# Designing a minibinder against TsaE

The surface covered by this 92-residue minibinder consisted of an exposed β-strand, nearby loops bearing hydrophobic side chains, and an acidic helix. It belonged to the target, the bacterial tRNA threonylcarbamoyladenosine biosynthesis protein TsaE.

Target sequence: MPSESFTTNAPAETQAFGRRLAALLRPGAVVGLIGQLGSGKTCLVQSVCEAVGVTEHVTSPTFILINEYNGIGAGGRSLPVYHFDLYRLMGEEELLDLGCEDYFYGQGVCLVEWADMAGDLLPEDHTSIQIEHAGENVRHFNVRWGRLAADV

Starting binder sequence: GAMEFVRQAEDLLGRAKAVSQAIRASSSRREQRRLARRLRGLLAQLRALVADAPPEVEEIEALASGGHRAITYMDYVKRMMPRYARLARRYD

The predicted pose of the binder on its target:
Amino acid sequence: MPSESFTTNAPAETQAFGRRLAALLRPGAVVGLIGQLGSGKTCLVQSVCEAVGVTEHVTSPTFILINEYNGIGAGGRSLPVYHFDLYRLMGEEELLDLGCEDYFYGQGVCLVEWADMAGDLLPEDHTSIQIEHAGENVRHFNVRWGRLAADV
Amino acid sequence: GAMEFVRQAEDLLGRAKAVSQAIRASSSRREQRRLARRLRGLLAQLRALVADAPPEVEEIEALASGGHRAITYMDYVKRMMPRYARLARRYD
């Protein structure tokens, strides 16, 4: 079970991790992001999206739960990117009713902010990234590497 | 405005969820019927809130989605209302 922990001391270092993460993602990957407000979850999502060629302005607005973007993955192939912000959901039943299984077990990449709200609906082997605020420009990352591609 | 809509919807949905959980936990048919009436009252308030939602809610959702496909908070609210309506009808 591969895990790593590291610290970033500037936003640019978090962006560099986002580029590294993007290079590893394949269709069907699910990445859960856990951290308090302002911890850098959206910044990381923005970096991943940028690295796979998403040109839309990526935000976590109060009014959107799931955004679907079109990215470009390895080899120049289309890579759908699904950005979830689960902050306002009331629980797993509501997420299931929204059709989350089609995303989590589909052929796109899921980047799930506030992933602890999804509970057991996340694939058992998803990648989990915990981000902790440790100073003005300092963040601690705890990554549990999981599935980076869809099962075949 | 739009943030007030979100705050009111979040409050009503939270209260509806709590009543729904209480219905499921109760073994008293009389209590379940009372809770179902309360759930129907909350649904009436949700319907009114959705019907009176300021136009800026839809405008902000369209801008935030940027022309790509999205599931919005309004979509979520609208999907939850029939779920609670079905629960309430079981105890008419």

At the start, the binder's short strand and the preceding loop paired with the target's strand, Leu65 to Glu68. Binder helices 1 and 3 met target Phe63, while helix 4 lay against the target's acidic helix, around Glu93 to Leu98. All structures and effects described here came from comparing computed models, and none was measured.

## 1. Lys17Tyr and Ala70Leu

The affinity prediction for Lys17Tyr with Ala70Leu was a large decline from the running best, the starting design. Lys17, in binder helix 1, had hydrogen-bonded to the backbone of target Met90, and Ala70, in the binder's strand, had rested against target Ile64.

The mutant could not be placed reliably on the target. Tyrosine may have been unable to reproduce the flexible lysine's bond, or leucine may have crowded the paired strands, but the two effects could not be separated.

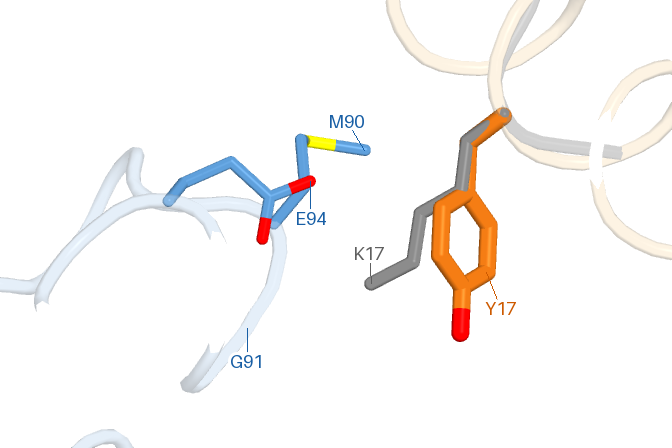
Lys17Tyr laid onto the earlier pose near target Met90, Gly91 and Glu94, with the old side chain gray, the new one orange and target residues blue. These views use one predicted model apiece and draw its polar contacts as dashes; the text follows the consensus of the predictions, so the two can differ.

## 2. Glu61Asp and Ala70Pro

Here Glu61Asp and Ala70Pro were examined, and predicted binding was diminished. In binder helix 3, Glu61 had grazed target Phe63 and Ile64, whereas the shorter aspartate made no lasting contact. Pro70 kept the contact with target Ile64 and added Asn67.

Nearby, binder His68 lost its hydrogen bond to target Asn67, and binder Arg69 lost its backbone bond to target Glu68. Proline's rigid ring may have distorted the strand pairing, although the aspartate could also have contributed.

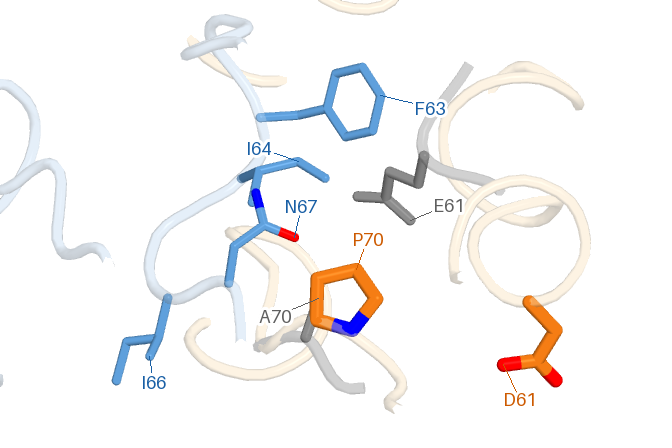
Ala70Pro and Glu61Asp with target Phe63, Ile64, Ile66 and Asn67.

## 3. His68Pro and Tyr76Leu

Introducing His68Pro and Tyr76Leu gave essentially no shift in predicted binding. In the binder's loop, proline gave up the histidine's hydrogen bond to target Asn67 and only brushed target Glu68. In helix 4, Tyr76 had touched target Leu65, Leu89 and Glu94, and leucine exchanged the Leu89 contact for Leu98.

Both replacements might have been neutral, or one might have offset the other. The starting design remained the running best.

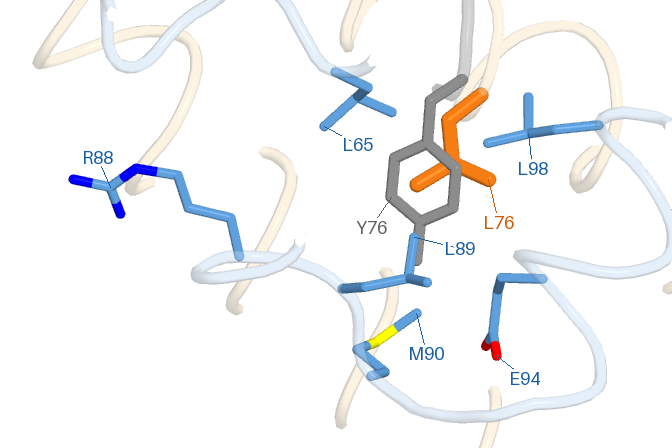
Tyr76Leu among target Leu65, Arg88, Leu89, Met90, Glu94 and Leu98.

## 4. Arg83Met and Tyr84Asp

Against the running best, Arg83Met with Tyr84Asp lost on predicted binding. In binder helix 4, Arg83 had formed salt bridges with target Glu93 and Asp97, while Tyr84 had only skimmed Glu94.

No dependable binding arrangement emerged for the mutant. It removed a positive charge and added a negative one opposite an acidic helix, so either replacement could have worsened the electrostatic match.

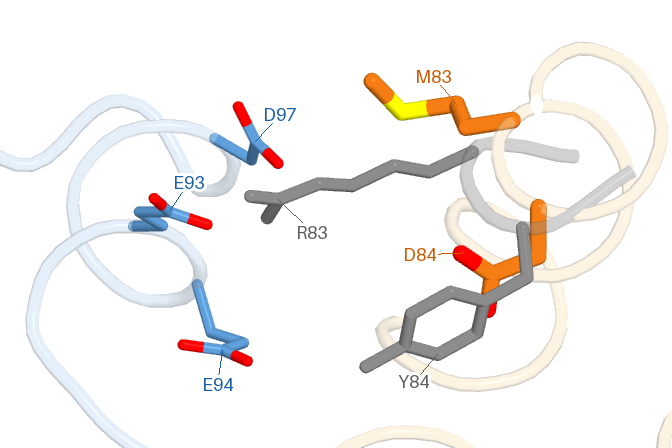
Arg83Met and Tyr84Asp laid onto the earlier pose beside target Glu93, Glu94 and Asp97.

## 5. Tyr76Leu

After Tyr76Leu alone, the predicted affinity was higher, and this mutant became the running best. Leucine again contacted target Leu65, Glu94 and Leu98. Along the same binder helix, Arg79 gained a hydrogen bond to the backbone of target Leu98, and Met80 reached target Asp97, although a few contacts elsewhere lapsed.

A compact aliphatic side chain apparently fitted between the two target leucines better than an aromatic ring. The result also suggested that His68Pro had cancelled this benefit in mutant 3.

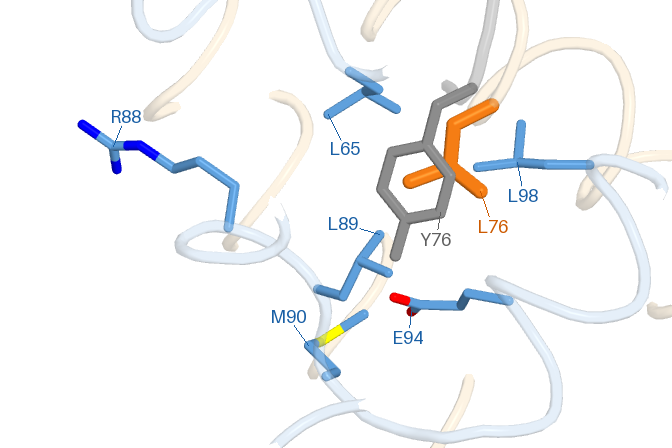
Tyr76Leu with target Leu65, Arg88, Leu89, Met90, Glu94 and Leu98.

## 6. Arg83Met

The affinity prediction for Arg83Met was a steep decline from the running best, which now carried Leu76. Arginine's salt bridges to target Glu93 and Asp97 disappeared, and methionine found no stable contact in their place. Binder Tyr73 also lost touch with target Leu65.

Unlike mutant 4, this comparison isolated position 83. Methionine is long and flexible but uncharged, so the positive charge was probably what this site needed.

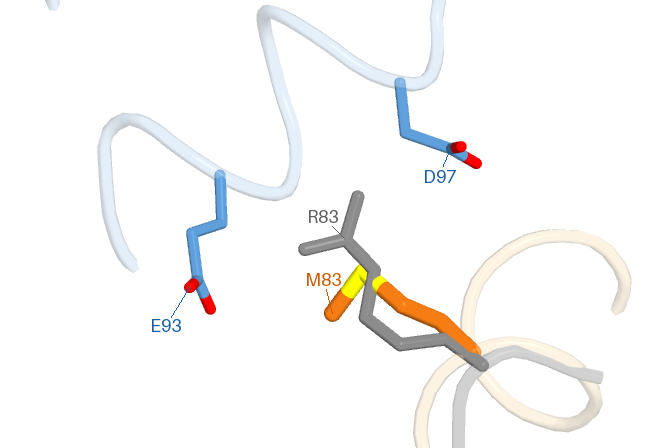
Arg83Met opposite target Glu93 and Asp97.

## 7. Leu76Val

Here Leu76Val was examined, and predicted binding was greatly diminished. Binder Leu76 had reached target Leu65, Glu94 and Leu98, but with valine the complex became uncertain.

Valine is shorter and branches next to the backbone, which also makes it less comfortable in a helix. Hydrophobicity alone therefore seemed insufficient: tyrosine had been workable and leucine better, while valine may have fallen short of the patch.

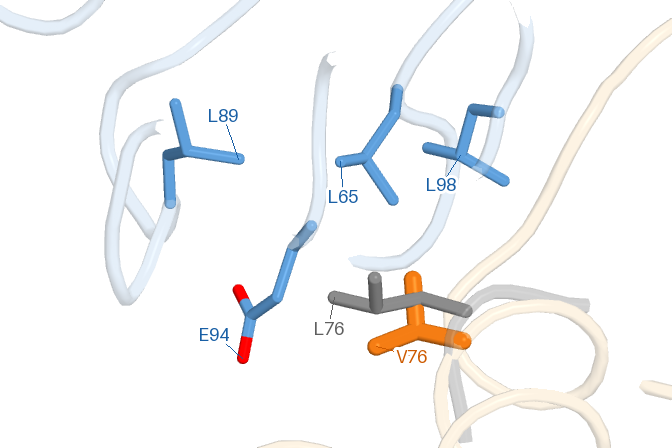
Leu76Val with target Leu65, Leu89, Glu94 and Leu98.

## 8. Ala2Val and Met80Ser

Introducing Ala2Val and Met80Ser gave a large improvement in predicted binding, and both were carried forward with Leu76. In binder helix 1, Ala2 had made only glancing contact with target Phe63, whereas valine sat against the ring. In helix 4, Met80 had leaned on target Glu94 and Asp97, and serine instead hydrogen-bonded to Asp97.

Binder Arg24 also gained a salt bridge to target Glu93, while binder Arg79 lost a bond to the backbone of target Asp97. Both replacements made chemical sense, one covering an aromatic ring and the other offering a hydroxyl to a carboxylate, but neither could be credited alone.

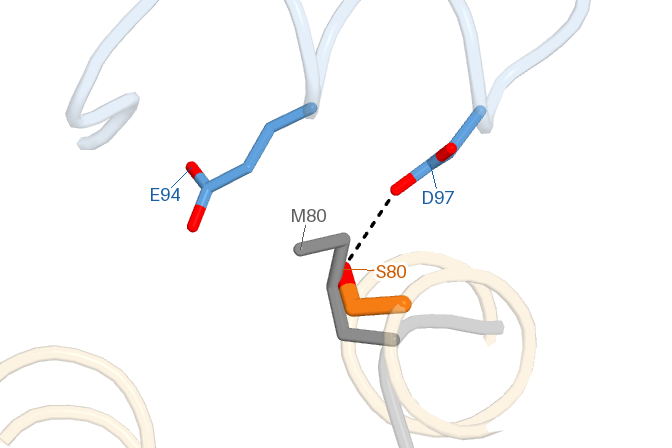
Met80Ser beside target Glu94 and Asp97.

## 9. Ala48Arg

Against the new running best, Ala48Arg roughly tied on predicted binding and was not kept. Neither side chain at this position in binder helix 2 engaged the target, so the added charge had no partner there. The salt bridge from binder Arg24 to target Glu93 vanished without evident cost, suggesting that it contributed little.

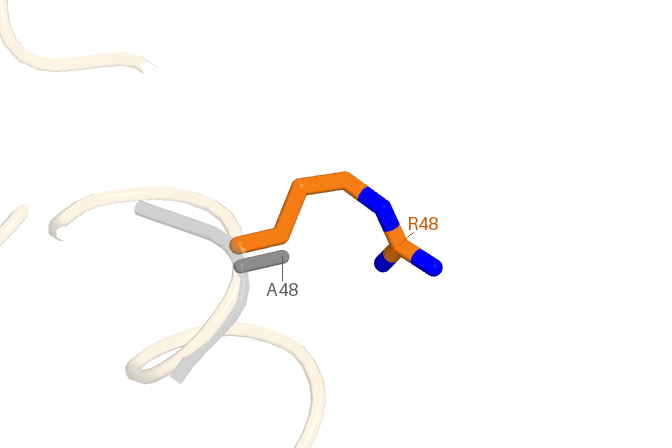
Ala48Arg, with no target residue close enough to be drawn.

## 10. Arg69Ile and Leu76Asn

After Arg69Ile and Leu76Asn, the predicted affinity was much lower. Binder Arg69 had held target Glu68 through both a backbone hydrogen bond and a salt bridge, and binder Leu76 had filled the patch at target Leu65 and Leu98.

The mutant's position on the target was unresolved. Isoleucine could not form the salt bridge, and asparagine brought a polar amide to a hydrophobic site, so either might have explained the loss.

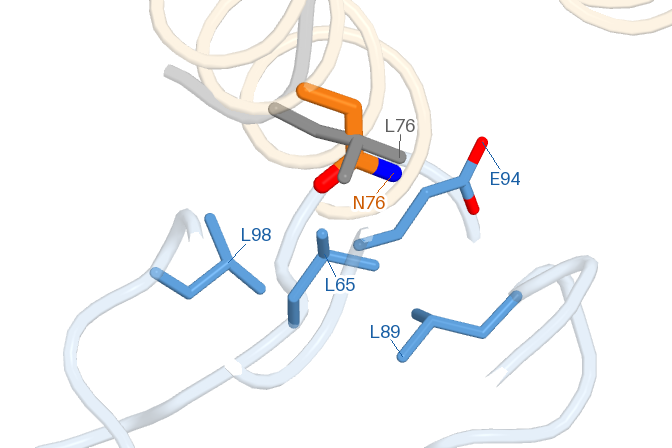
Leu76Asn laid onto the earlier pose near target Leu65, Leu89, Glu94 and Leu98.

## 11. Met3Leu and Arg69Gln

The affinity prediction for Met3Leu with Arg69Gln was a marked decline from the running best. Met3, in binder helix 1, had touched target Thr62, and binder Arg69 had paired with target Glu68.

No trustworthy complex was obtained. Glutamine can donate hydrogen bonds but lacks arginine's charge, making the missing salt bridge a plausible cause, although a poor fit of Leu3 could not be excluded.

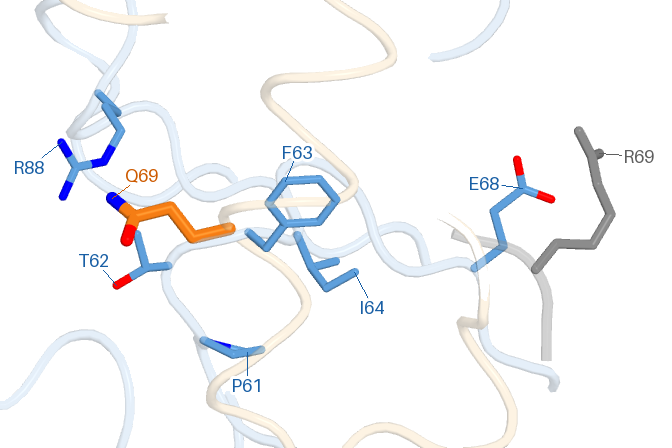
Arg69Gln laid onto the earlier pose with target Pro61, Thr62, Phe63, Ile64, Glu68 and Arg88.

## 12. Ile23Leu

Here Ile23Leu was examined, and predicted binding was essentially unaffected. This position in binder helix 1 had no persistent target contact before or after. Exchanging similar hydrophobic residues outside the interface appeared to be tolerated, and the running best was retained.

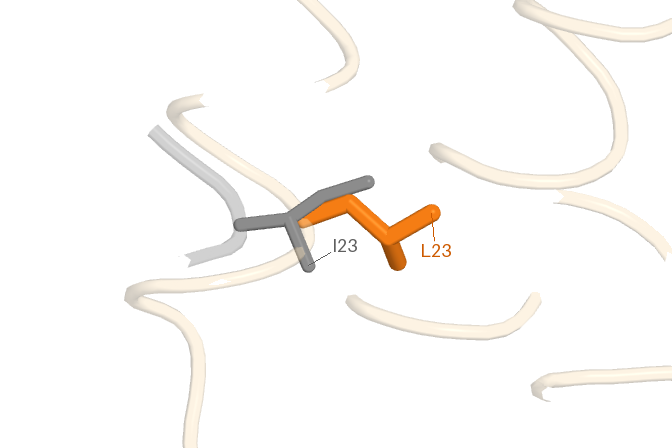
Ile23Leu, with no target residue near enough to be shown.

## 13. Phe5Leu and Asp75Val

Introducing Phe5Leu and Asp75Val gave a large decline in predicted binding. In the running best, binder Phe5 in helix 1 lay against target Phe63, and binder Asp75 in helix 4 lightly touched target Leu98.

The mutant's contacts could not be established. Leucine may have covered the target's ring less well, or valine may have unsettled the beginning of helix 4, where aspartate is often favorable.

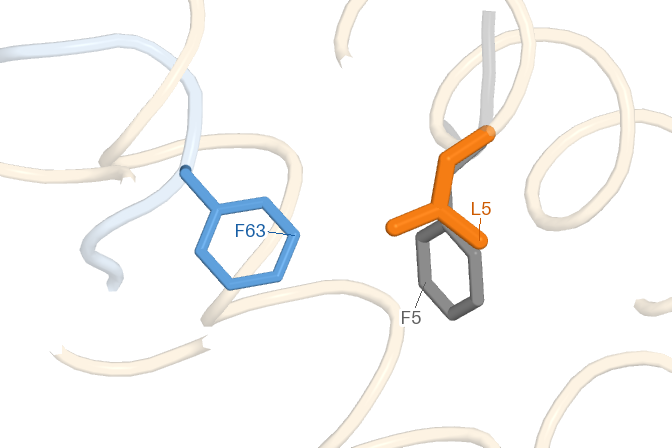
Phe5Leu laid onto the earlier pose next to target Phe63.

## 14. Glu61Gln and Arg69Glu

Against the running best, Glu61Gln with Arg69Glu lost heavily on predicted binding. Binder Glu61 had been marginal to target Phe63, whereas binder Arg69 had formed the salt bridge to target Glu68.

The modelled placement was again unreliable. Reversing the charge would set two carboxylates against each other, the likelier explanation. All three mutants replacing Arg69 had fared badly, though each carried a second replacement.

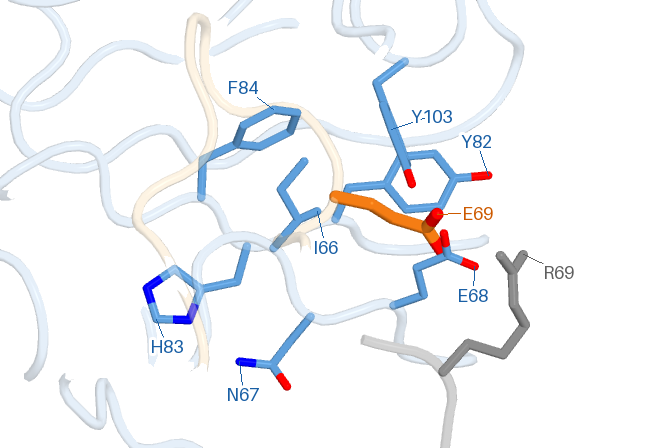
Arg69Glu laid onto the earlier pose with target Ile66, Asn67, Glu68, Tyr82, His83, Phe84 and Tyr103.

## 15. Met3Pro and Leu13Val

After Met3Pro and Leu13Val, both in binder helix 1, the predicted affinity was far lower. Proline lost the methionine's contact with target Thr62. Leu13 had grazed target Met90 and Glu94, and valine made firmer contact with Met90, which binder Glu10 now also touched.

Elsewhere, binder Ala70 parted from target Ile64, and binder Met74 from target Phe63. Either replacement may have shifted helix 1 and loosened the hold on that target loop.

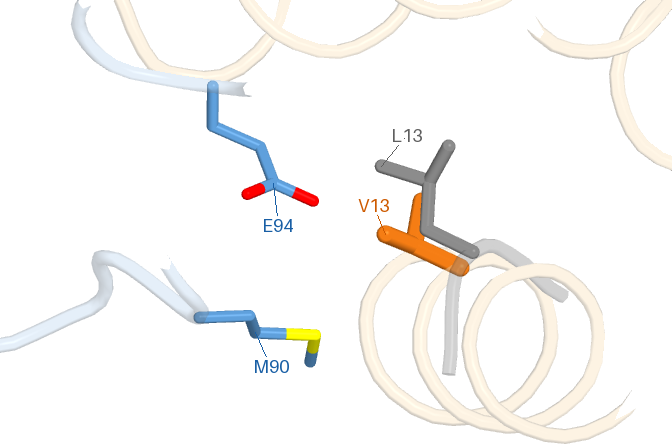
Leu13Val near target Met90 and Glu94.

## What the predictions favored

The overall best was mutant 8, carrying Ala2Val, Tyr76Leu and Met80Ser. Its interface was modelled with confidence, and its predicted binding was far better than that of the start.

Final binder sequence: GVMEFVRQAEDLLGRAKAVSQAIRASSSRREQRRLARRLRGLLAQLRALVADAPPEVEEIEALASGGHRAITYMDLVKRSMPRYARLARRYD

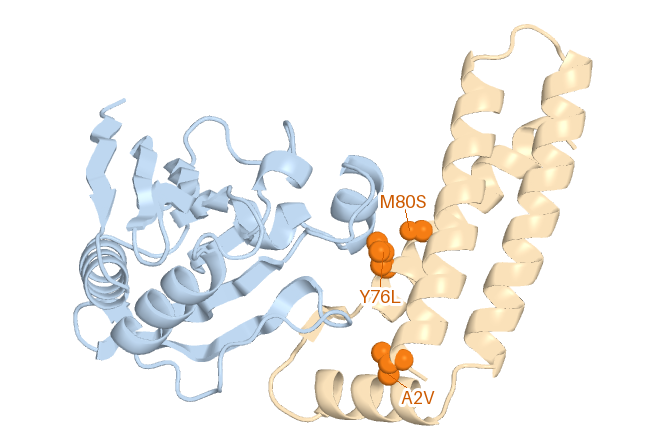
The final complex, with the target pale blue, the binder pale orange and side chains differing from the start as orange spheres.

The predictions favored a largely hydrophobic enclosure for target Phe63, including binder Val2, Phe5, Val6, Val57, Ile60, Tyr73 and Met74. Beside it, binder Arg69, Ile71 and Tyr73 made backbone hydrogen bonds along the target's strand and adjoining loop. Proline at binder positions 68 and 70 appeared unhelpful, though neither was tested alone.

The clearest preferences were leucine at binder position 76, against target Leu65 and Leu98, and a positive side chain at 83, facing target Glu93 and Asp97. With less certainty, the models favored a small hydrogen-bond donor at binder position 80 and arginine at 69, opposite target Glu68. They argued against a short or polar residue at 76 and against removing or reversing the positive charges that faced the target's carboxylates.